Recognition of a Bacterial Toxin-Family Protein by a Small Helix-and-Strand Binder

The surface covered by the binder is a broad, mostly greasy face of the target, built from the edges of two strands, a shallow hydrophobic trough beside them, and a rim of charged helix residues. The target is a bacterial nucleotidyl transferase of the AbiEii/AbiGii toxin family, and the sequence shown may be only one of its domains. The binder is a minibinder of 63 residues. Nothing here was tested at the bench: the structures, and every effect on binding, are a model's predictions.

Target sequence: MPDSVVFDPGSIGIEQIRDDARYGGLRVRIAGLLGKARCSVQLDIGYGDAVTPGPEEIEYPTLLPDQPAPRLHAYPRASVVAEKLEAIVSLGMGNSRMKDFFDLRALAREGAVDAKDLVAAAAATFKRRGTRIPDELPVGLTDEFARDATKVTQWKGFLQKNRLQAPSLEEVVAEVRRFAEPVLKAASRQAAP

Starting binder sequence: PKYSEPQKIAMLIMGRAVAVVARNVKIPDGAIADIIVQFEDEKGKEHTAVFFKVRIELPPELQ

Backbone model:
Amino acid sequence: MPDSVVFDPGSIGIEQIRDDARYGGLRVRIAGLLGKARCSVQLDIGYGDAVTPGPEEIEYPTLLPDQPAPRLHAYPRASVVAEKLEAIVSLGMGNSRMKDFFDLRALAREGAVDAKDLVAAAAATFKRRGTRIPDELPVGLTDEFARDATKVTQWKGFLQKNRLQAPSLEEVVAEVRRFAEPVLKAASRQAAP
Amino acid sequence: PKYSEPQKIAMLIMGRAVAVVARNVKIPDGAIADIIVQFEDEKGKEHTAVFFKVRIELPPELQ
């Protein structure tokens, strides 16, 4: 593990996030170097977010042991994927959660989550939420969804508000579909009596 | 859980960034954040890692 990750506090950018519906929040951006290569981090900190205890939290290995540093605890990636896939299925054509598509693409490209864990998490999440695991391609993963003018506009707005770069929604949904279809198919078989 | 090398690097980057932010920006102990890490590896390949509902436990001197 490299010891050469350095961040300049002077690079810190702060803006308030306004979500139309719910929360004030703080977006913090910071830029740094990993050796000579660039890195960047964006934190969206939600003031007043309700924290629901979820599946077992994971503590991430973080910093040099001789410095006081924050401890970081997050939900397992398999659980995150399962929850986002369930939302895509249950919300259907009404789904406006554009961040979920961005996040699922990032998780798929990382290749970080074991397939067995994904299938188990999907089966458990759909069962817990009472959502039937679909036999066919969910509408929220179709080209029809991705080409819908309203969804395209929502995607562009999401990217602009978050200052993110990503392909078209059609391309992103196609990537997410390729990632998700095997998981949903396997979870459907695992749920069958 | 087993982490790939890019995941380990992303976690290190995240931890260091949060430590610097916590010293320079007032955030409450136990704050919940969605975090996106982007970095280039030594071969110039770009990586994006996403971390969700990260609960930030501050050390006592930052509380």
């Amino acid at each position: 593990m490299p010891d050469s990750v350095v961040f300049d506090p002077g690079s810190i950018g702060i803006e308030q996030i306004r979500d139309d519906a719910r929360y004030g929040g703080l977006r913090v951006r910071i830029a740094g170097l990993l050796g000579k290569a660039r890195c960047s981090v964006q934190l969206d900190i939600g003031y007043g977010d309700a924290v629901t205890p979820g599946p077992e939290e994971i503590e991430y290995p973080t910093l040099l042991p001789d410095q006081p540093a924050p401890r970081l605890h997050a939900y397992p990636r398999a659980s995150v994927v399962a929850e986002k896939l369930e939302a895509i299925v249950s919300l259907g054509m009404g789904n406006s959660r554009m961040k979920d598509f961005f996040d699922l693409r990032a998780l798929a490209r990382e290749g970080a989550v074991d397939a067995k864990d994904l299938v188990a998490a999907a089966a458990a999440t759909f069962k817990r939420r009472g959502t039937r695991i679909p036999d066919e391609l969910p509408v929220g993963l179709t080209d029809e969804f991705a080409r819908d003018a309203t969804k395209v506009t929502q995607w562009k707005g999401f990217l602009q508000k978050n200052r993110l770069q990503a392909p078209s929604l059609e391309e992103v949904v196609a990537e997410v579909r390729r990632f998700a279809e095997p998981v949903l198919k396997a979870a459907s078989r695992q749920a069958a009596p | 859980p087993k982490y790939s090398e890019p995941q380990k690097i992303a976690m290190l980057i995240m931890g260091r960034a949060v430590a610097v932010v916590a010293r320079n920006v007032k955030i409450p102990d136990g704050a919940i954040a969605d975090i996106i890490v982007q970095f280039e590896d030594e071969k110039g390949k770009e990586h994006t890692a996403v971390f969700f509902k990260v609960r930030i436990e501050l050390p006592p001197e930052l509380q």

In the starting complex, the binder's long first helix lay over target residues Val5, Phe7, Ile30, Leu34 and Val41, with Tyr60 and Leu72 at one side. The binder's first strand, Ile32 to Glu40, paired through its backbone with the target strand running from Arg38 to Gly46. Its third strand paired with target Arg71 and His73. Binder Val50 and Phe52 reached the target helices around Val80, Ala106 and Leu107. This starting design was the first incumbent, the design against which each variant was judged.

1. The effect of Ile13 to Phe on binding, judged against the incumbent, was predicted to be neutral, and the incumbent stood. Position 13 lies mid-helix, facing the trough. Ile13 had packed against target Val5, Phe7 and Cys39; Phe13 kept all three and added Pro2. Nearby, binder Ile9 lost its contact with Leu34 and Leu12 its contact with Val5. The larger ring probably gained at its own position roughly what its neighbors gave up.

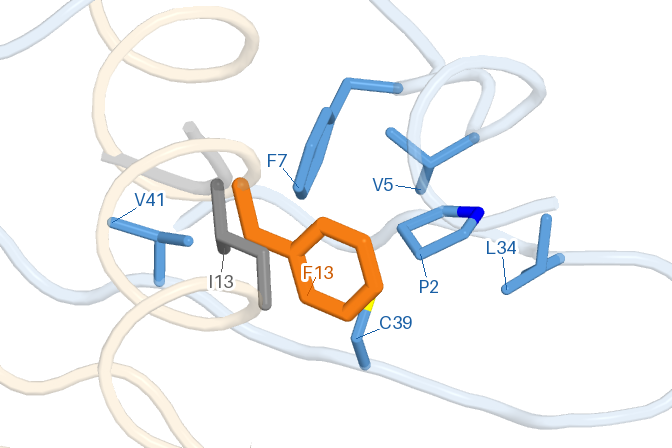
Binder Ile13 (gray) replaced by Phe (orange), beside target Pro2, Val5, Phe7, Leu34, Cys39 and Val41 (blue). Each close-up shows one of several predicted models, with close polar atoms joined by dashes; the text goes by what most predictions agree on, which may be fewer bonds.

2. Engineered together into the incumbent, the substitutions Lys8 to Leu and Glu61 to Thr were predicted to preserve binding to the target, and the design was not carried forward. Lys8, on the first helix, had touched only target Met1, and Leu8 made no lasting contact. Glu61, in the C-terminal loop, had packed on Pro68, which Thr61 only grazed. Both sites sat at the margin, so there was probably little to lose.

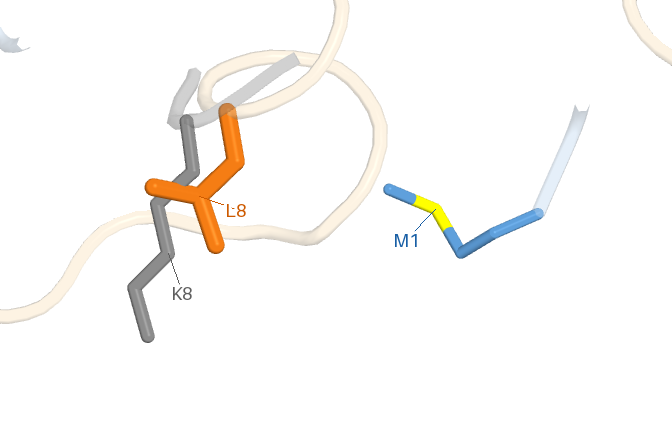
Binder Lys8 to Leu, with target Met1.

3. Checked in silico, the pair Arg16 to Met and Asp34 to Ala looked like a wash, and the incumbent was kept. Arg16, on the helix, had lain along target Val5 and Phe7; Met16 kept both and added Leu64. Asp34, on the first strand, had formed a salt bridge with target Lys99. Ala34 lost it but kept the backbone pairing with Asp44. The added greasy contact may have offset the lost charge pair, though the two effects were not separated.

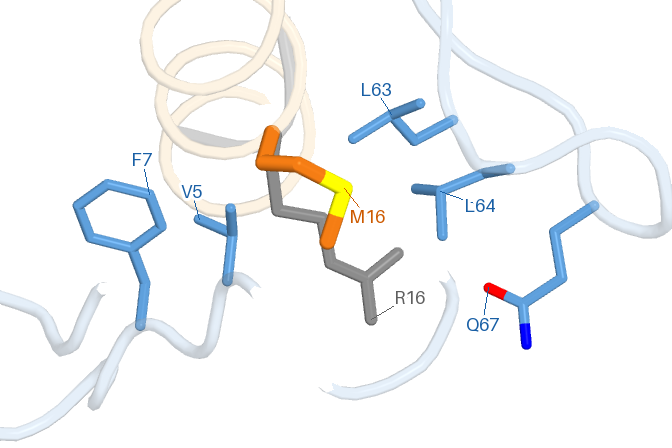
Binder Arg16 to Met, with target Val5, Phe7, Leu63, Leu64 and Gln67.

4. In terms of predicted binding, Ile13 to Trp was neither a gain nor a loss relative to the incumbent, which remained in place. Trp13 held the contacts with target Val5, Phe7 and Cys39 and extended to Leu34. In exchange, binder Ile9 let go of that same Leu34, and Leu12 moved from Val5 to Leu63. As with Phe, the bulkier aromatic side chain seems to have taken over contacts its neighbors already supplied.

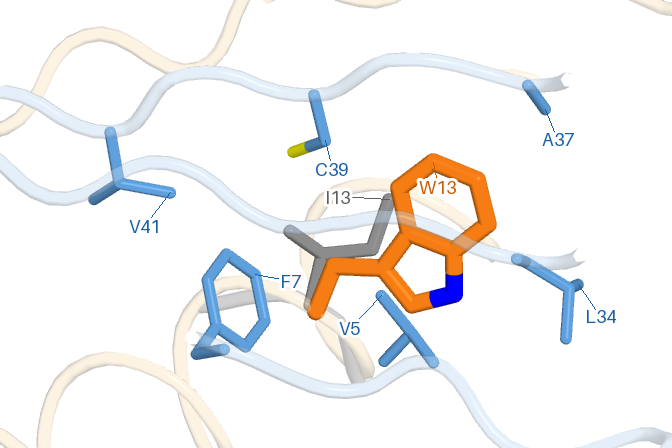
Binder Ile13 to Trp, with target Val5, Phe7, Leu34, Ala37, Cys39 and Val41.

5. Pro1 to Tyr was computed against the incumbent, with an outcome flat for binding; the incumbent did not change. Pro1, at the binder's N-terminus, had no lasting contact with the target, and Tyr1 managed only a light touch on Ala112. An aromatic ring probably contributes little where it finds so little surface to cover.

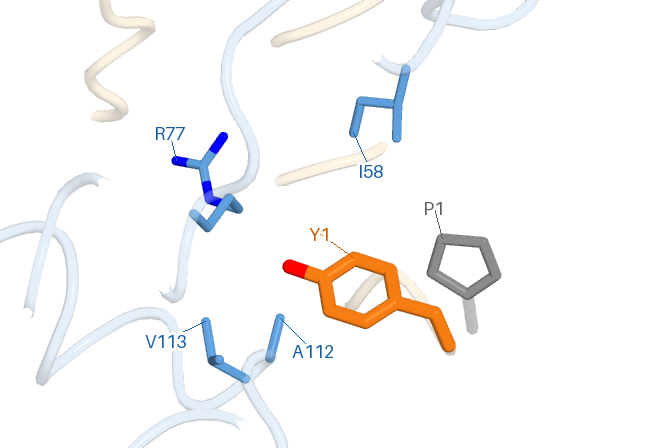
Binder Pro1 to Tyr, with target Ile58, Arg77, Ala112 and Val113.

6. Tyr3 to Arg with Ala33 to Glu left the design, by prediction, an equally good binder, and neither substitution was adopted. Tyr3, in the N-terminal loop, had brushed target Ile58 and Tyr60; Arg3 made no steady contact. Ala33, on the first strand, had packed on Ile45, and Glu33 added Asp44. That neighbor carries the same negative charge, so the extra contact was probably of little value. The adjacent backbone bond from binder Ile32 to Gly46 was also lost.

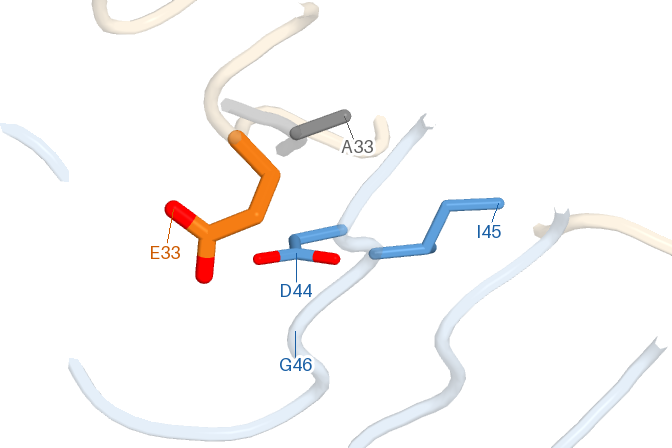
Binder Ala33 to Glu, with target Asp44, Ile45 and Gly46.

7. The effect of Arg55 to Ser, judged against the incumbent, was predicted to be neutral, so the incumbent stayed. Arg55, on the third strand, had formed a salt bridge with target Glu57, packed on His73 and paired with His73 through its backbone. Ser55 kept only the backbone pairing, and binder Glu57 lost its salt bridge with target Arg71. Charge pairs at this edge may add little beyond what the strand pairing provides.

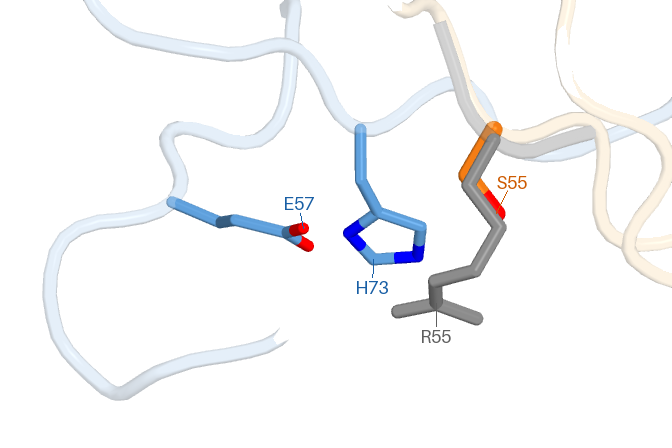
Binder Arg55 to Ser, with target Glu57 and His73.

8. Put into the incumbent together, Ile13 to Val and Arg23 to Trp were predicted to preserve binding, and the incumbent was retained. Val13 kept the contacts with target Val5, Phe7 and Cys39. Arg23, near the end of the helix, had bonded through its side chain to the backbone of Pro68; Trp23 did the same and also packed on Leu64, Gln67 and Pro68. Elsewhere, binder Met11 lost Pro61, Val18 lost Pro70, and Glu57 lost its salt bridge with Arg71. These losses may have cancelled what the tryptophan gained.

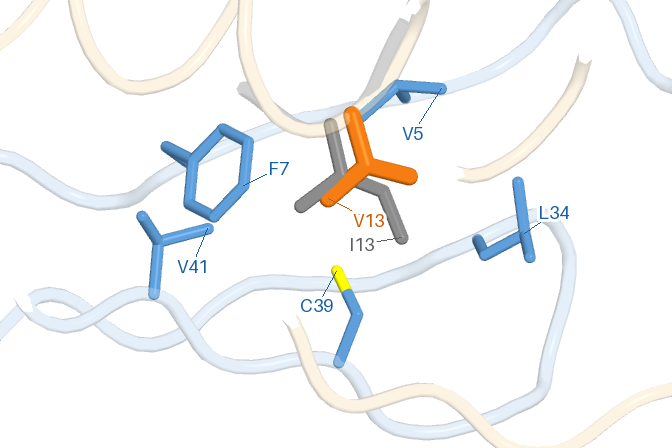
Binder Ile13 to Val, with target Val5, Phe7, Leu34, Cys39 and Val41.

9. Checked in silico, Gly15 to Gln with Val25 to Arg looked like a binder upgrade, and this variant became the new incumbent. Gly15, on the helix, had only brushed target Thr62, Leu63 and Leu72. Gln15 hydrogen-bonded through its side chain to the backbone of Pro61 and Leu63, and packed on Leu64. Val25, just past the helix, had packed on Ile12 and Ile14, whereas Arg25 held no steady contact. A polar side chain able to bond to exposed backbone is a plausible source of the gain, but the pair was not separated.

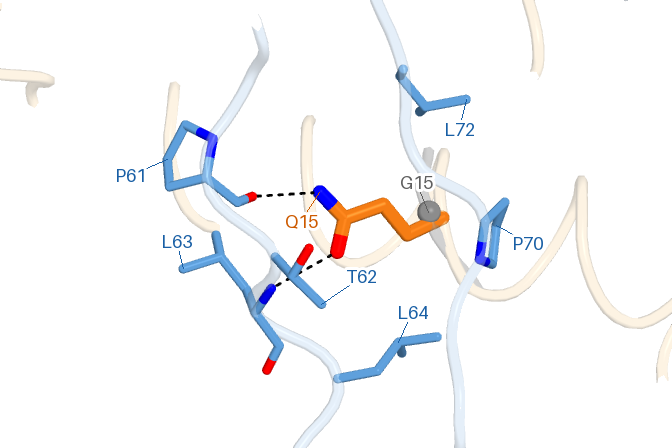
Binder Gly15 to Gln, with target Pro61, Thr62, Leu63, Leu64, Pro70 and Leu72.

10. In terms of predicted binding, Leu12 to Glu with Arg55 to Ile was a step backward from the incumbent, and it was set aside. Leu12, on the helix, had packed on target Val5, Leu63 and Leu64; Glu12 kept only Leu63. Ile55 kept the backbone pairing with His73 but lost the salt bridge with Glu57 and the packing on His73. A charged side chain is a poor match for a greasy pocket, which makes Glu12 the likelier culprit, although the pair was tried only together.

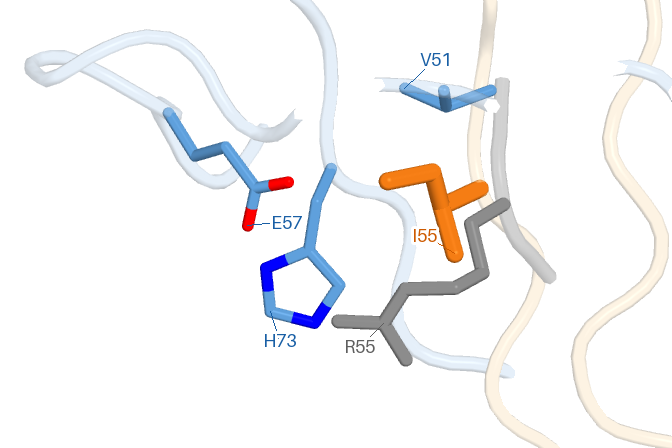
Binder Arg55 to Ile, with target Val51, Glu57 and His73.

11. Arg16 to Pro with Arg55 to Gln was computed against the incumbent, with an outcome negative for binding; the incumbent was kept. Arg16 had by now packed on target Val5, Phe7 and Leu64 and formed a salt bridge with Asp66. Pro16 kept only Val5 and Phe7. Gln55 held the backbone pairing with His73 but lost the other Arg55 contacts. Binder Tyr3 and Gln7 also lost contacts. Proline commonly disrupts a helix interior, which may explain the result, but the two substitutions were not tested apart.

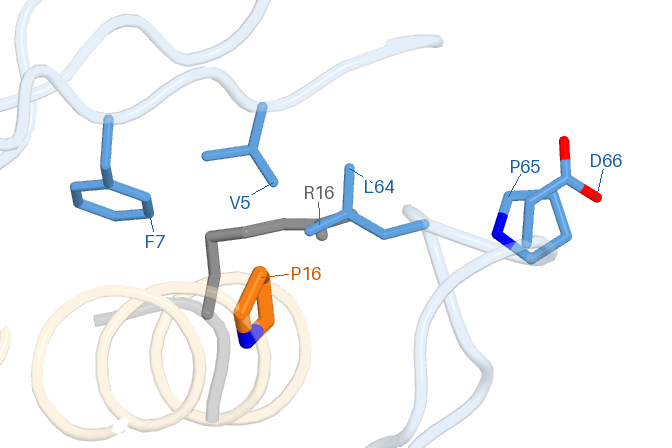
Binder Arg16 to Pro, with target Val5, Phe7, Leu64, Pro65 and Asp66.

12. Gln38 to Ile with Lys45 to Glu left the design, by prediction, a stronger binder, and the variant became the incumbent. Residue 38, on the first strand, paired with target Ser40 through its backbone both before and after. Residue 45, on the second strand, had no steady target contact in either form. The only other change was a lost contact between binder Gln7 and Ala112. The contacts therefore do not explain the gain, nor show which substitution mattered.

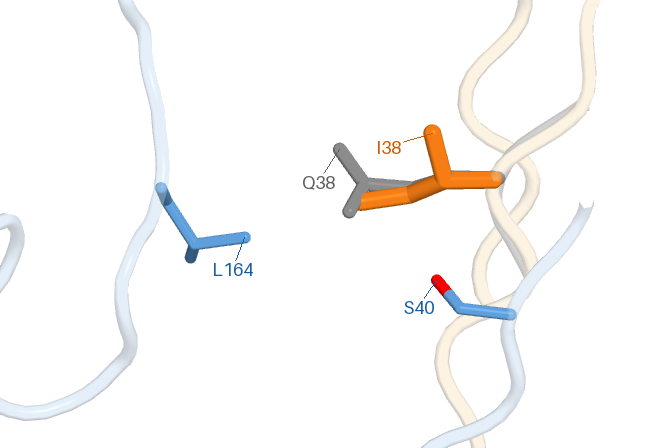
Binder Gln38 to Ile, with target Ser40 and Leu164.

13. The effect of Ala33 to Ser, judged against the new incumbent, was predicted to be neutral, and the variant was not carried forward. Ser33 kept the packing on target Ile45 and added a side-chain hydrogen bond to the backbone of Asp44. Binder Val50 gained Phe102 while Val21 lost Ile30. One extra polar bond probably counts for little where the strands are already paired.

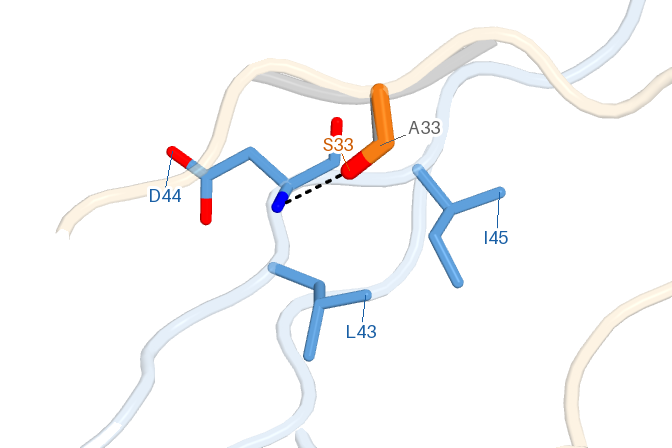
Binder Ala33 to Ser, with target Leu43, Asp44 and Ile45.

14. Engineered into the incumbent, Phe52 to Pro was predicted to tighten binding to the target, and it became the new incumbent. Phe52, in the loop after the second strand, had packed on target Val80, Lys84, Asp103 and Leu107; Pro52 kept only Val80 and Lys84. Elsewhere, binder Val50 gained Phe102, Asp34 packed on Lys99 and Gln15 reached Thr62, while Tyr3 lost Tyr60. The site itself lost contact, so the gain may owe something to proline's rigidity in a loop, which the contacts cannot confirm.

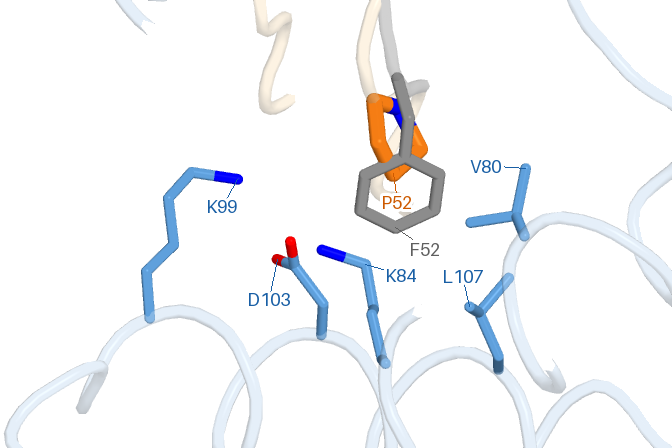
Binder Phe52 to Pro, with target Val80, Lys84, Lys99, Asp103 and Leu107.

15. Checked in silico, Lys53 to Tyr looked like a wash, and the incumbent stood. Lys53, next to the new proline, had packed on target Val51; Tyr53 kept this and added Tyr75. Against that, binder Asp34 lost its salt bridge with Lys99, and Leu58 and Leu62 both lost Pro70. The added aromatic contact was probably offset by these losses.

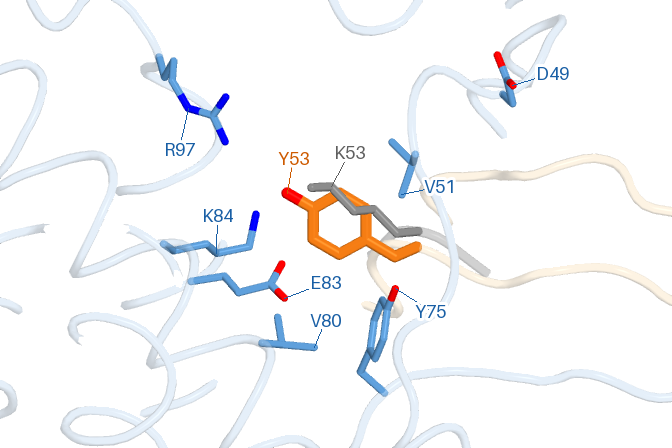
Binder Lys53 to Tyr, with target Asp49, Val51, Tyr75, Val80, Glu83, Lys84 and Arg97.

16. In terms of predicted binding, Val37 to Ile was neither a gain nor a loss relative to the incumbent, which was retained. On the first strand, Val37 had packed on target Val41, and Ile37 did exactly the same. The two side chains are alike in character and differ little in size, which fits the flat result.

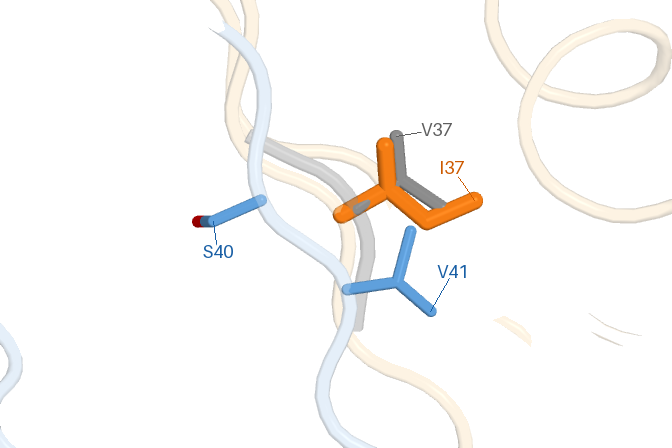
Binder Val37 to Ile, with target Ser40 and Val41.

17. Gln15 to Gly with Arg16 to Asn was computed against the incumbent, with an outcome flat for binding, and the incumbent remained. Gly15 gave up the bonds to the backbone of Pro61 and Leu63 and only skimmed Thr62, Leu64 and Leu72. Asn16 kept the contacts with Val5, Phe7 and Leu64. Binder Val18 regained Leu72, which may have compensated in part. The result leaves the worth of Gln15 in some doubt.

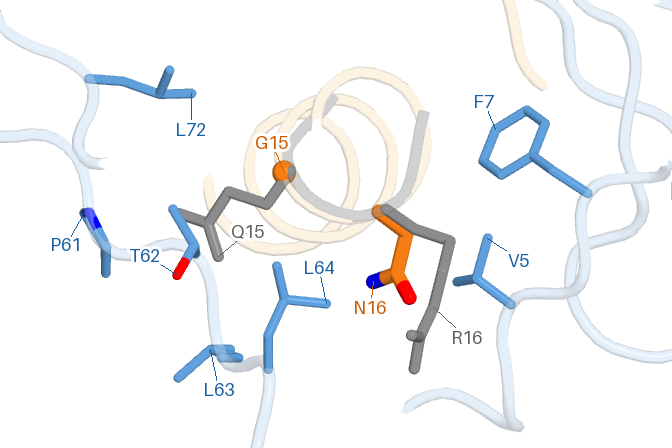
Binder Gln15 to Gly and Arg16 to Asn, with target Val5, Phe7, Pro61, Thr62, Leu63, Leu64 and Leu72.

18. Ile9 to Trp with Ile38 to His left the design, by prediction, an equally good binder, and the incumbent was unchanged. Ile9, near the start of the helix, had packed on target Leu34; Trp9 kept it and added Met1 and Val5. His38 preserved the backbone pairing with Ser40. Binder Gln15 lost Thr62. Greater aromatic bulk again brought more contact without a predicted gain, though His38 may have masked one.

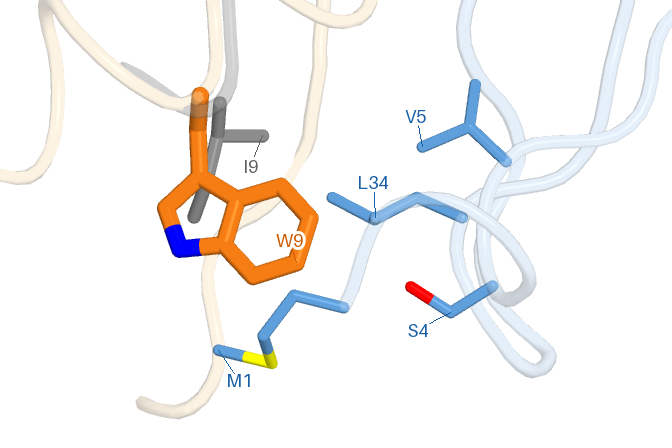
Binder Ile9 to Trp, with target Met1, Ser4, Val5 and Leu34.

The best design overall was the incumbent set by the fourteenth variant. It carried Gly15 to Gln, Val25 to Arg, Gln38 to Ile, Lys45 to Glu and Phe52 to Pro, and was predicted to bind far better than the starting design.

Best binder sequence: PKYSEPQKIAMLIMQRAVAVVARNRKIPDGAIADIIVIFEDEKGEEHTAVFPKVRIELPPELQ

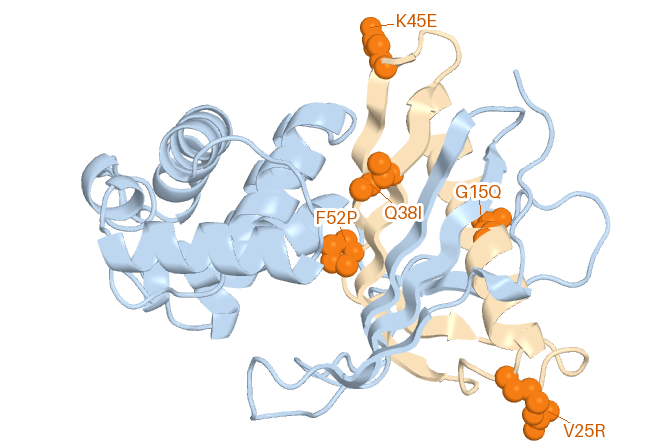
The whole complex, with the target in pale blue, the binder in pale orange, and the side chains that differ from the start as orange spheres.

What this target wants from a binder, as far as the predictions show, is first a greasy helix face. Binder positions 9, 12, 13, 17 and 20 meet target Val5, Phe7, Ile30, Leu34 and Val41, and call for hydrophobic side chains. Position 13 accepted Val, Ile, Phe or Trp, so extra size there is not favored over a good fit. A charge at position 12 is best avoided, as is proline at 16, though each arrived with a change at Arg55. Position 16 otherwise tolerated Arg, Met and Asn. Gln at 15 can bond to the target's exposed backbone, but its value remains uncertain.

The second need is strand pairing with target residues 38 to 46 and 71 to 73. Side chains there proved forgiving: Val or Ile served at 37, and Ala or Ser at 33. Ile at 38 came with a gain that cannot be assigned to it alone. Salt bridges from positions 34 and 55 to target Lys99 and Glu57 appear helpful at most, since variants lacking them could hold level.

Finally, the predictions favor proline at 52, with Val50 beside it packing on target Phe102, Ala106 and Leu107. More contact was not, by itself, a reliable guide to better predicted binding.